# Antibody Fv swaps against an Alphaproteobacteria minor tail protein

A tyrosine near the end of a helix stood out at this site on the Alphaproteobacteria minor tail protein, where all three heavy-chain CDRs of the starting antibody Fv converged on it. Acidic and aromatic residues lined the rest of the helix and the following loop. All structures and effects here came from computation, with nothing measured by experiment.

Target sequence: MSKELVKNVQEPVAYRYAVPRLNPERPEWHYTMTKTKPDSQPLYASRKWVGLDDDEVHQAFCHAEYETPYSWDEDPEAWCKAFYNYVEAKLREKNQ

Starting Fv: VH: QVQLVQSGAEVKKPGASVKVSCKASGYTSTKDLTNWVRQAPGQGLEWMGLIGEKKGNANYAQKLQGRVTMTTDTSTSTAYMELRSLRSDDTAVYYCARIDIDTLLDYWGQGTLVTVSS VL: DIQMTQSPSSLSASVGDRVTITCKASQNILKLLGWYQQKPGKAPKRLIYSASSLESGVPSRFSGSGSGTEFTLTISNLQPEDFATYYCQQDFKAPRTFGQGTKLEIK

Backbone model:
């Protein structure tokens, strides 16, 4: 099976633009948090998938119990749906 | 600062009912699970049940099923536990304990002594 | 129901000691386990959640470990205020059962 890719639009974390100097092949770079010039170069953080930690898994269990009064083995469909919806939403937040 | 304040001690006769309240103050979260836990004199902790505010559904310990009702009133941030058909072995301190499902923060009330005696 | 078995049931120790309390679950509960301290006449206070996460304001001499079915609370450099009864509780599924407790007494 093909690996499923996460398709998030990554936004730049900073920008840089060159400021001309006497030697045009060695420009001075200025760094900004927003795009300040039309020719600013975007800078990106290395993108890394982030999973849930132990506390977040615990939160997911609490959320599933909050949405239903049943344990996962008493009403698996209701419990799993609540658990899945929370996990999916949390992963989206962490990987935006 | 979050504080859970429970109703005062009660003395009951066998066969009566008791309803313990647990009011949260300084608490802004509306998403929590309220557990009720009791402790007989000199004994360990016994989980009684829990309730989440969504739909008001509760999950009770099997040994108490049919005798216990847990409810919430979100407008006053108060949880209630009613135990019916009281017996002498229901004598205990009753605690409410709330967990915020988004932060996992845990809060306990001060306890309510319920004494059941003839 | 998930049975939670603590050992030992009681323990005598001196200030400065390191003690270990064990909790066994009758089935896999992942890391959904909390440790509670209770002093006479007081409500229980949670020290550890998610097996190893330290509650805010709890001294670092308390630590929790374990996953699955066996869990450990370790208290290093015991202080006078640490003499109390300790309970584990599983949060994997209802009924959210407690261990029977471990009474830690000053030697």
């Amino acid at each position: 099976m093909s690996k499923e890719l996460v398709k998030n639009v990554q936004e730049p974390v900073a920008y840089r633009y060159a400021v001309p100097r006497l030697n045009p092949e060695r420009p001075e770079w200025h760094y900004t948090m927003t795009k300040t010039k039309p020719d600013s170069q975007p800078l990106y953080a290395s993108r890394k998938w982030v999973g849930l930690d132990d506390d977040e898994v615990h939160q997911a269990f609490c959320h599933a119990e909050y949405e239903t009064p049943y344990s996962w083995d008493e009403d698996p469909e209701a419990w799993c749906k609540a658990f899945y919806n929370y996990v999916e939403a949390k992963l989206r937040e962490k990987n935006q | 600062q979050v504080q859970l304040v429970q109703s005062g001690a009660e003395v009951k006769k066998p066969g009566a009912s008791v309803k313990v309240s647990c009011k949260a103050s300084g608490y802004t979260s509306t998403k929590d699970l309220t557990n009720w836990v009791r402790q007989a004199p000199g004994q360990g902790l016994e989980w009684m049940g829990l309730i989440g505010e969504k739909k008001g559904n509760a999950n009770y310990a099997q040994k108490l099923q049919g005798r216990v009702t847990m409810t919430t009133d979100t407008s006053t941030s108060t949880a209630y536990m009613e135990l019916r058909s009281l017996r002498s072995d229901d004598t205990a301190v009753y605690y409410c304990a709330r967990i915020d499902i988004d932060t996992l923060l845990d809060y306990w009330g001060q306890g309510t002594l319920v004494t059941v005696s003839s | 129901d998930i049975q939670m078995t603590q050992s030992p049931s009681s323990l005598s120790a001196s200030v400065g000691d390191r003690v270990t309390i064990t909790c066994k679950a009758s089935q896999n509960i992942l890391k959904l386990l909390g440790w509670y301290q209770q002093k006479p006449g007081k409500a229980p206070k949670r020290l550890i959640y998610s097996a190893s996460s330290l509650e805010s304001g709890v001294p670092s001499r308390f630590s929790g470990s374990g996953s699955g079915t066996e869990f450990t609370l370790t208290i290093s450099n015991l202080q006078p205020e640490d003499f109390a009864t300790y309970y584990c509780q599983q949060d994997f599924k209802a009924p959210r059962t407690f261990g029977q407790g471990t009474k830690l007494e000053i030697k």

Numbering runs sequentially along each chain. Each round was compared with the parent sequence, meaning the best design up to that point.

## Round 1: light-chain S50Q

Light-chain S50Q — call: predicted far worse. In CDR-L2, S50 had hydrogen-bonded to target D55 and H58, and the variant could not be placed reliably. Glutamine can also form hydrogen bonds, but was probably too long for this spot.

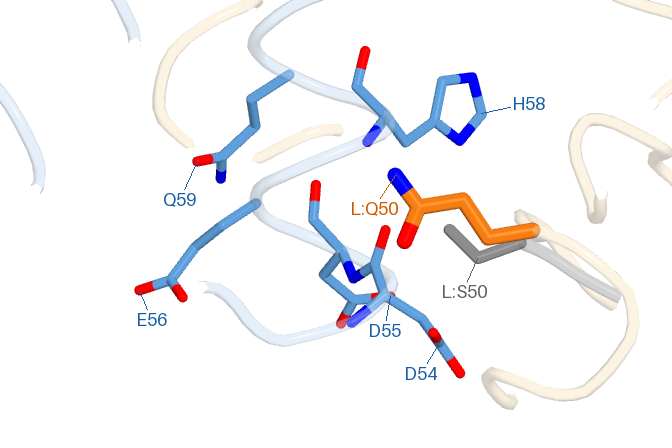
Light-chain S50Q overlaid on the parent pose near target D55 and H58, with the old side chain gray, the new one orange and the target blue. Each close-up shows one of several predicted models, with close polar atoms joined by dashes; the text counts only contacts that most of the models share.

## Round 2: light-chain L32F

With light-chain L32F, the binder likely ranked below the parent sequence. This CDR-L1 leucine had rested against target H58 and F61. No dependable pose emerged with phenylalanine, whose rigid ring may have crowded those aromatic side chains.

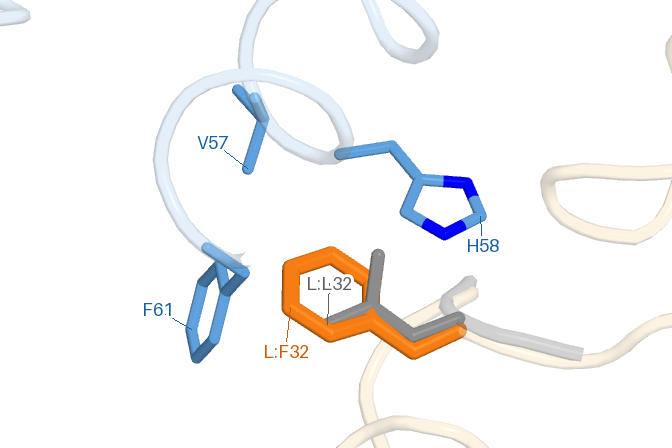
Light-chain L32F overlaid on the parent pose beside target V57, H58 and F61.

## Round 3: heavy-chain L33I

Predicted binding after heavy-chain L33I was far worse than that of the parent sequence. L33 in CDR-H1 had nestled against target C62, E65 and Y66, whereas the variant's placement was uncertain. Isoleucine is equally large but branches nearer the backbone, so shape seemed to matter.

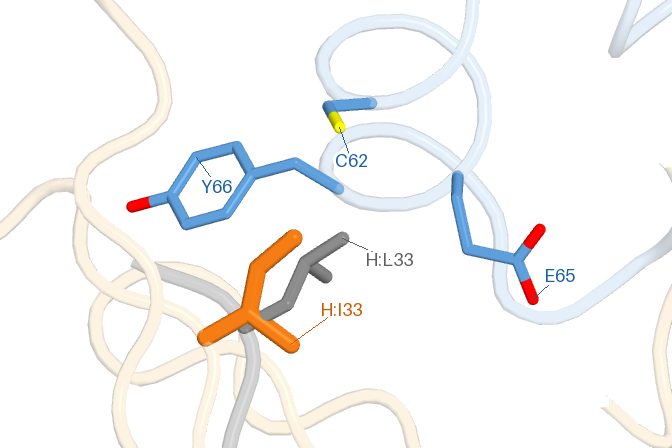
Heavy-chain L33I overlaid on the parent pose beside target C62, E65 and Y66.

## Round 4: heavy-chain K54N

Heavy-chain K54N — call: no predicted difference. In CDR-H2, K54 had lain against target Y66 and E67, forming a salt bridge with the latter. Asparagine only grazed Y66. However, heavy-chain K55 took over the salt bridge and Y66 contact, and heavy-chain E53 gained a backbone hydrogen bond to Y66, which probably compensated. The swap was not kept.

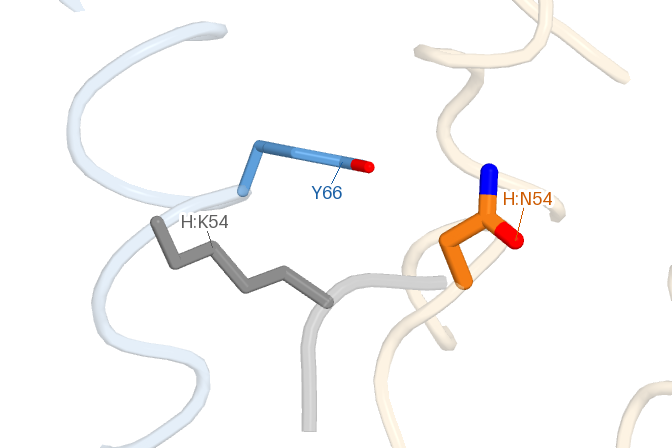
Heavy-chain K54N near target Y66, with the old binder overlaid on the new pose.

## Round 5: light-chain F92Y/A94P

With light-chain F92Y/A94P, the binder likely ranked far below the parent sequence. In CDR-L3, F92 had leaned on target F61, while A94 had only brushed E65. The variant found no convincing pose. Either the added hydroxyl or proline's backbone constraint could have been responsible.

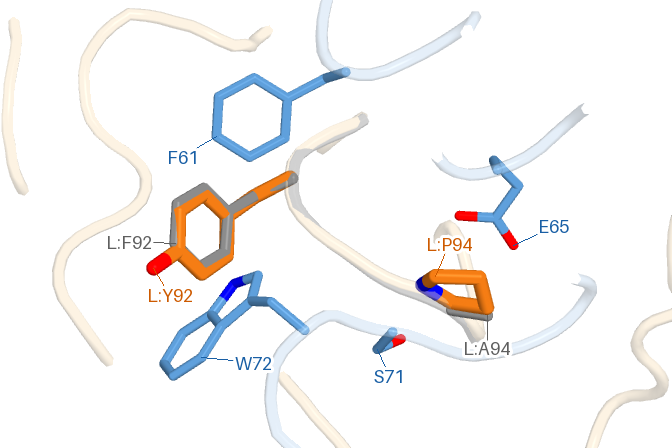
Light-chain F92Y/A94P overlaid on the parent pose near target F61, E65, S71 and W72.

## Round 6: light-chain S53D

Predicted binding after light-chain S53D was far worse than that of the parent sequence. This CDR-L2 serine had hydrogen-bonded to target D55, and the variant's pose was unresolved. Aspartate replaced a hydrogen-bond donor with a negative charge, plausibly repelled by target D54 and D55.

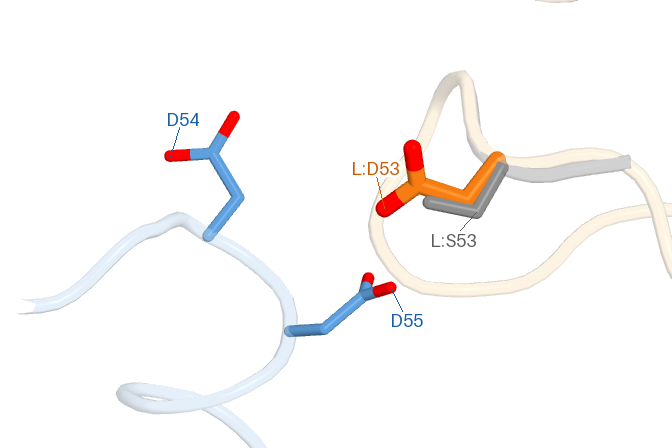
Light-chain S53D overlaid on the parent pose beside target D54 and D55.

## Round 7: heavy-chain D102W/L104A

Heavy-chain D102W/L104A — call: predicted far worse. In CDR-H3, D102 had made a backbone hydrogen bond to target Q59, and L104 had covered D55, H58 and Q59. No reliable complex emerged. Tryptophan may have crowded the helix, or alanine may have left a gap.

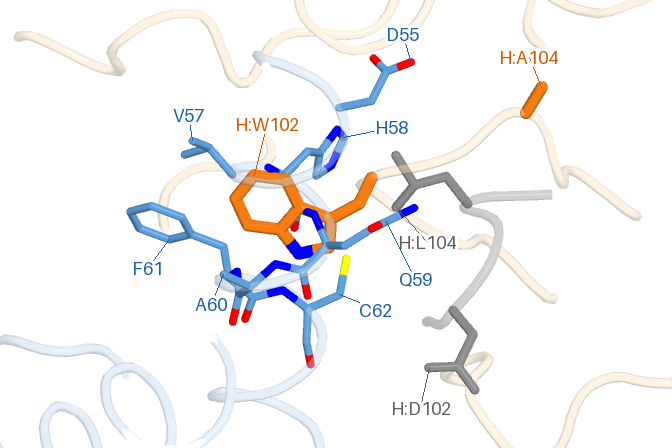
Heavy-chain D102W/L104A overlaid on the parent pose near target D55, H58, Q59 and C62.

## Round 8: light-chain S50R

With light-chain S50R, the binder likely ranked below the parent sequence. The serine's hydrogen bonds to target D55 and H58 gave way to an uncertain pose. Arginine's charge should suit the nearby aspartates, perhaps explaining a milder loss than with glutamine, but both seemed too long.

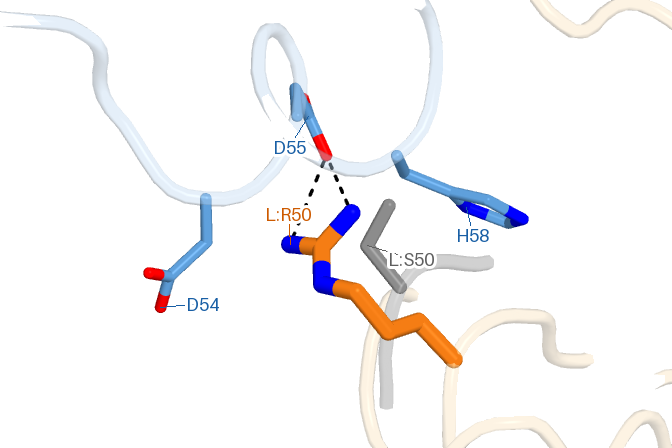
Light-chain S50R near target D54, D55 and H58.

## Round 9: light-chain S53T/R96S

Predicted binding after light-chain S53T/R96S was far worse than that of the parent sequence, with no trustworthy pose. S53 had hydrogen-bonded to target D55, and R96 in CDR-L3 had formed a salt bridge with E65. Threonine retained a hydroxyl, making the lost charge the likelier cause, though this pairing could not establish it.

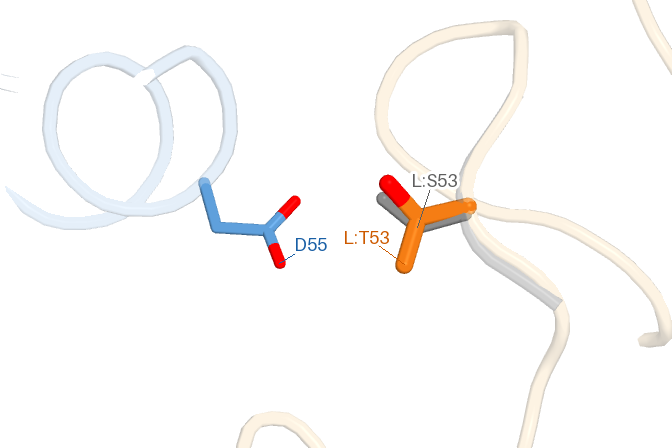
Light-chain S53T overlaid on the parent pose beside target D55.

## Round 10: heavy-chain L33T

Heavy-chain L33T — call: predicted far worse. Leucine's fit against target C62, E65 and Y66 again gave way to an unsettled pose. Threonine branches like isoleucine and is smaller and more polar, so it probably filled this patch poorly.

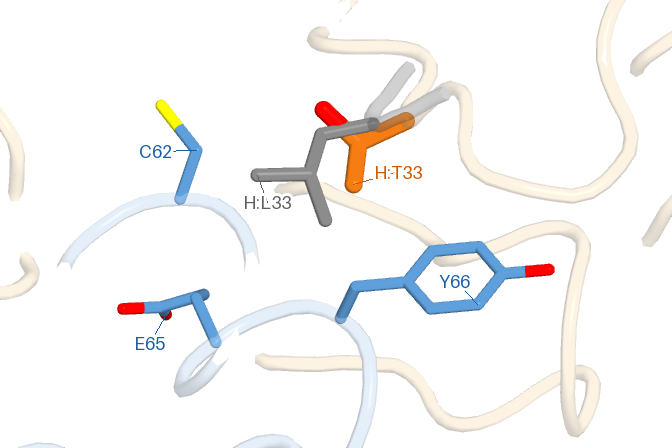
Heavy-chain L33T overlaid on the parent pose beside target C62, E65 and Y66.

## Round 11: light-chain F92L

With light-chain F92L, the binder likely ranked alongside the parent sequence. Leucine sat against target F61 as phenylalanine had, suggesting that hydrophobic bulk sufficed without an aromatic ring. The parent sequence kept F92.

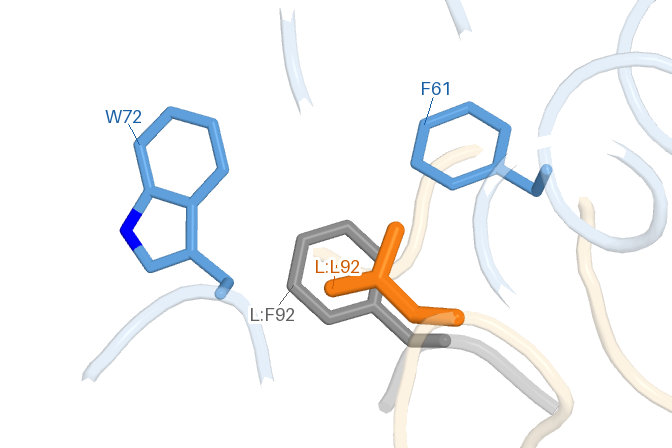
Light-chain F92L beside target F61 and W72.

## Round 12: heavy-chain L33A / light-chain F92N

Predicted binding after heavy-chain L33A / light-chain F92N was far worse than that of the parent sequence, and the pose was unreliable. Alanine stripped bulk from the contact with target C62, E65 and Y66, while asparagine put a polar group where target F61 had met a hydrophobic one. Either could have hurt.

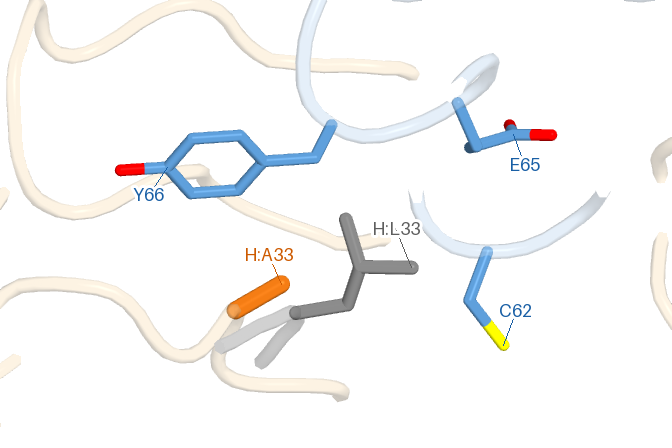
Heavy-chain L33A overlaid on the parent pose beside target C62, E65 and Y66.

## Round 13: heavy-chain G52A/I99L

Heavy-chain G52A/I99L — call: predicted better. In CDR-H2, G52 had only skimmed target Y66, whereas alanine pressed against it. Position 99 in CDR-H3 remained in marginal contact with target C62. Heavy-chain K55 also took over K54's contacts with Y66 and E67, salt bridge included. The added methyl plausibly filled a small gap, although neither swap was tested alone. Both entered the parent sequence.

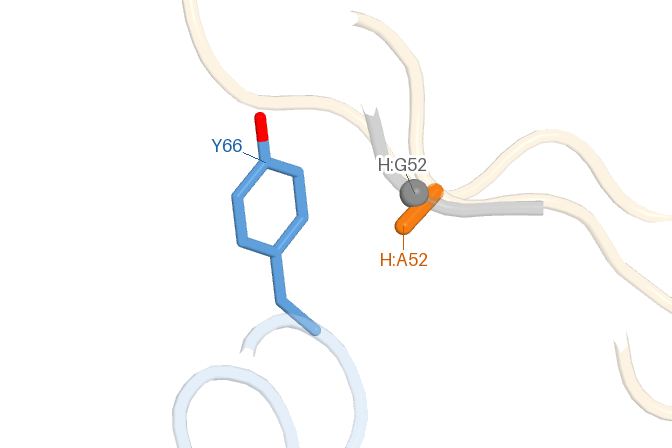
Heavy-chain G52A beside target Y66.

## Round 14: heavy-chain K31D / light-chain K31R

With heavy-chain K31D / light-chain K31R, the binder likely ranked below the parent sequence. The CDR-H1 aspartate still touched target Y66, and the CDR-L1 arginine preserved the salt bridge to target D54. New hydrogen bonds even appeared elsewhere, to target Y66, W72 and E74, so the contacts did not explain the decline. Adding negative charge near an acidic surface may have contributed.

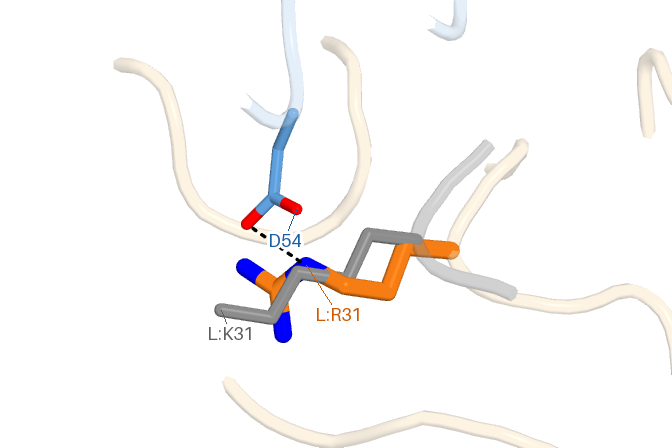
Light-chain K31R beside target D54.

## Round 15: heavy-chain T103K

Predicted binding after heavy-chain T103K was on par with that of the parent sequence. Both side chains at this CDR-H3 position merely grazed target Q59, and the lysine apparently found no acidic partner. It was not carried forward.

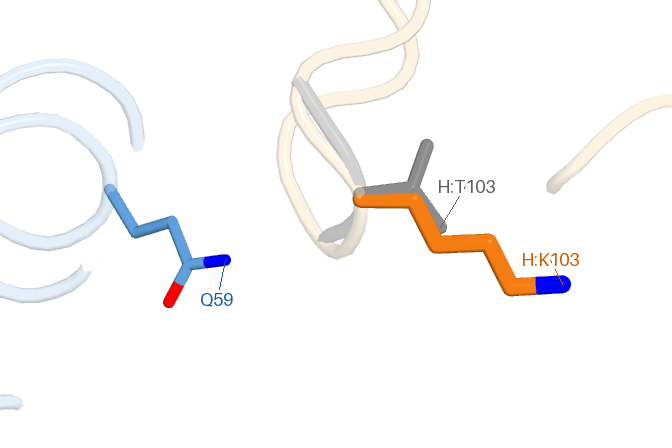
Heavy-chain T103K near target Q59.

## Round 16: light-chain A94H

Light-chain A94H — call: predicted far better. Alanine in CDR-L3 had scarcely reached target E65 and S71. Histidine lay against E65, Y70, S71 and E74, hydrogen-bonded to both glutamates and made a backbone hydrogen bond to S71. Its polar ring seemed well suited to filling this space and linking the target's helix and loop.

Heavy-chain N59 also engaged target Y70 and E74, and heavy-chain L33 gained contact with E65, while light-chain D91 lost its hold on H58. The swap joined the parent sequence.

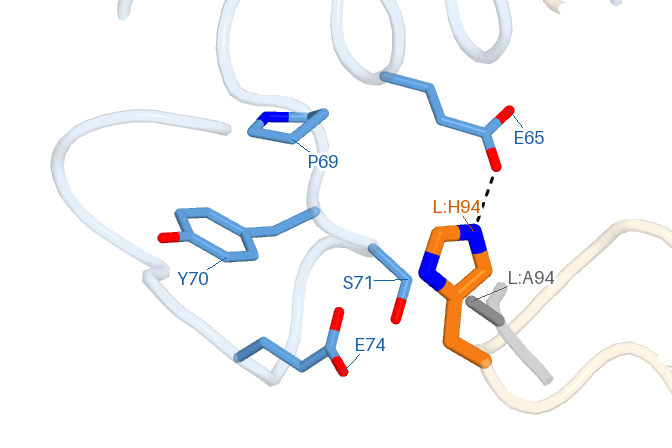
Light-chain A94H among target E65, P69, Y70, S71 and E74.

## Round 17: light-chain R96I

With light-chain R96I, the binder likely ranked far below the parent sequence, and its position could not be pinned down. Isoleucine could not replace the salt bridge to target E65. Together with round 9, this suggested that the glutamate needed a positive partner here. R96 stayed.

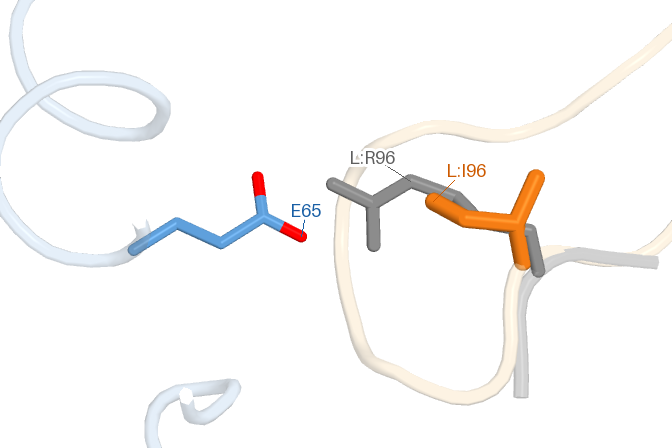
Light-chain R96I overlaid on the parent pose beside target E65.

## The resulting design

The best design came from round 16 and carried heavy-chain G52A/I99L and light-chain A94H. It was predicted to bind far better than the starting Fv, with moderate confidence in the modelled interface.

Final Fv: VH: QVQLVQSGAEVKKPGASVKVSCKASGYTSTKDLTNWVRQAPGQGLEWMGLIAEKKGNANYAQKLQGRVTMTTDTSTSTAYMELRSLRSDDTAVYYCARLDIDTLLDYWGQGTLVTVSS VL: DIQMTQSPSSLSASVGDRVTITCKASQNILKLLGWYQQKPGKAPKRLIYSASSLESGVPSRFSGSGSGTEFTLTISNLQPEDFATYYCQQDFKHPRTFGQGTKLEIK

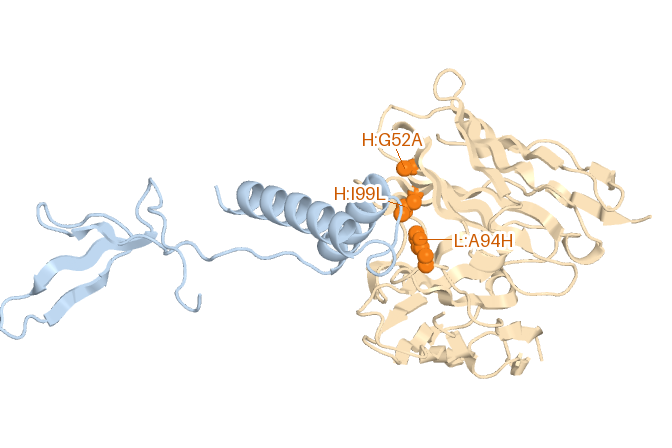
The final complex, with the target pale blue, the binder pale orange and side chains that differ from the start as orange spheres.

## What the predictions favored

Around target C62 and Y66, the predictions favored closely fitted hydrophobic side chains: leucine at heavy-chain 33 and, tentatively, alanine at heavy-chain 52. Along target H58 and F61, they favored leucine at light-chain 32 and phenylalanine or leucine at light-chain 92. Heavy-chain I101 and L104 also covered the helix, but neither was varied alone.

The target's acidic residues called for well-placed donors and positive charges. Light-chain S50 and S53 offered short hydroxyl side chains to D55, light-chain R96 paired with E65, and light-chain H94 linked E65 to the loop through S71 and E74. Lysines met D54, E67 and D73, with either heavy-chain 54 or 55 able to serve E67.

The predictions argued against long side chains at light-chain 50, phenylalanine at light-chain 32, an acid at light-chain 53, β-branching at heavy-chain 33 and loss of the arginine at light-chain 96.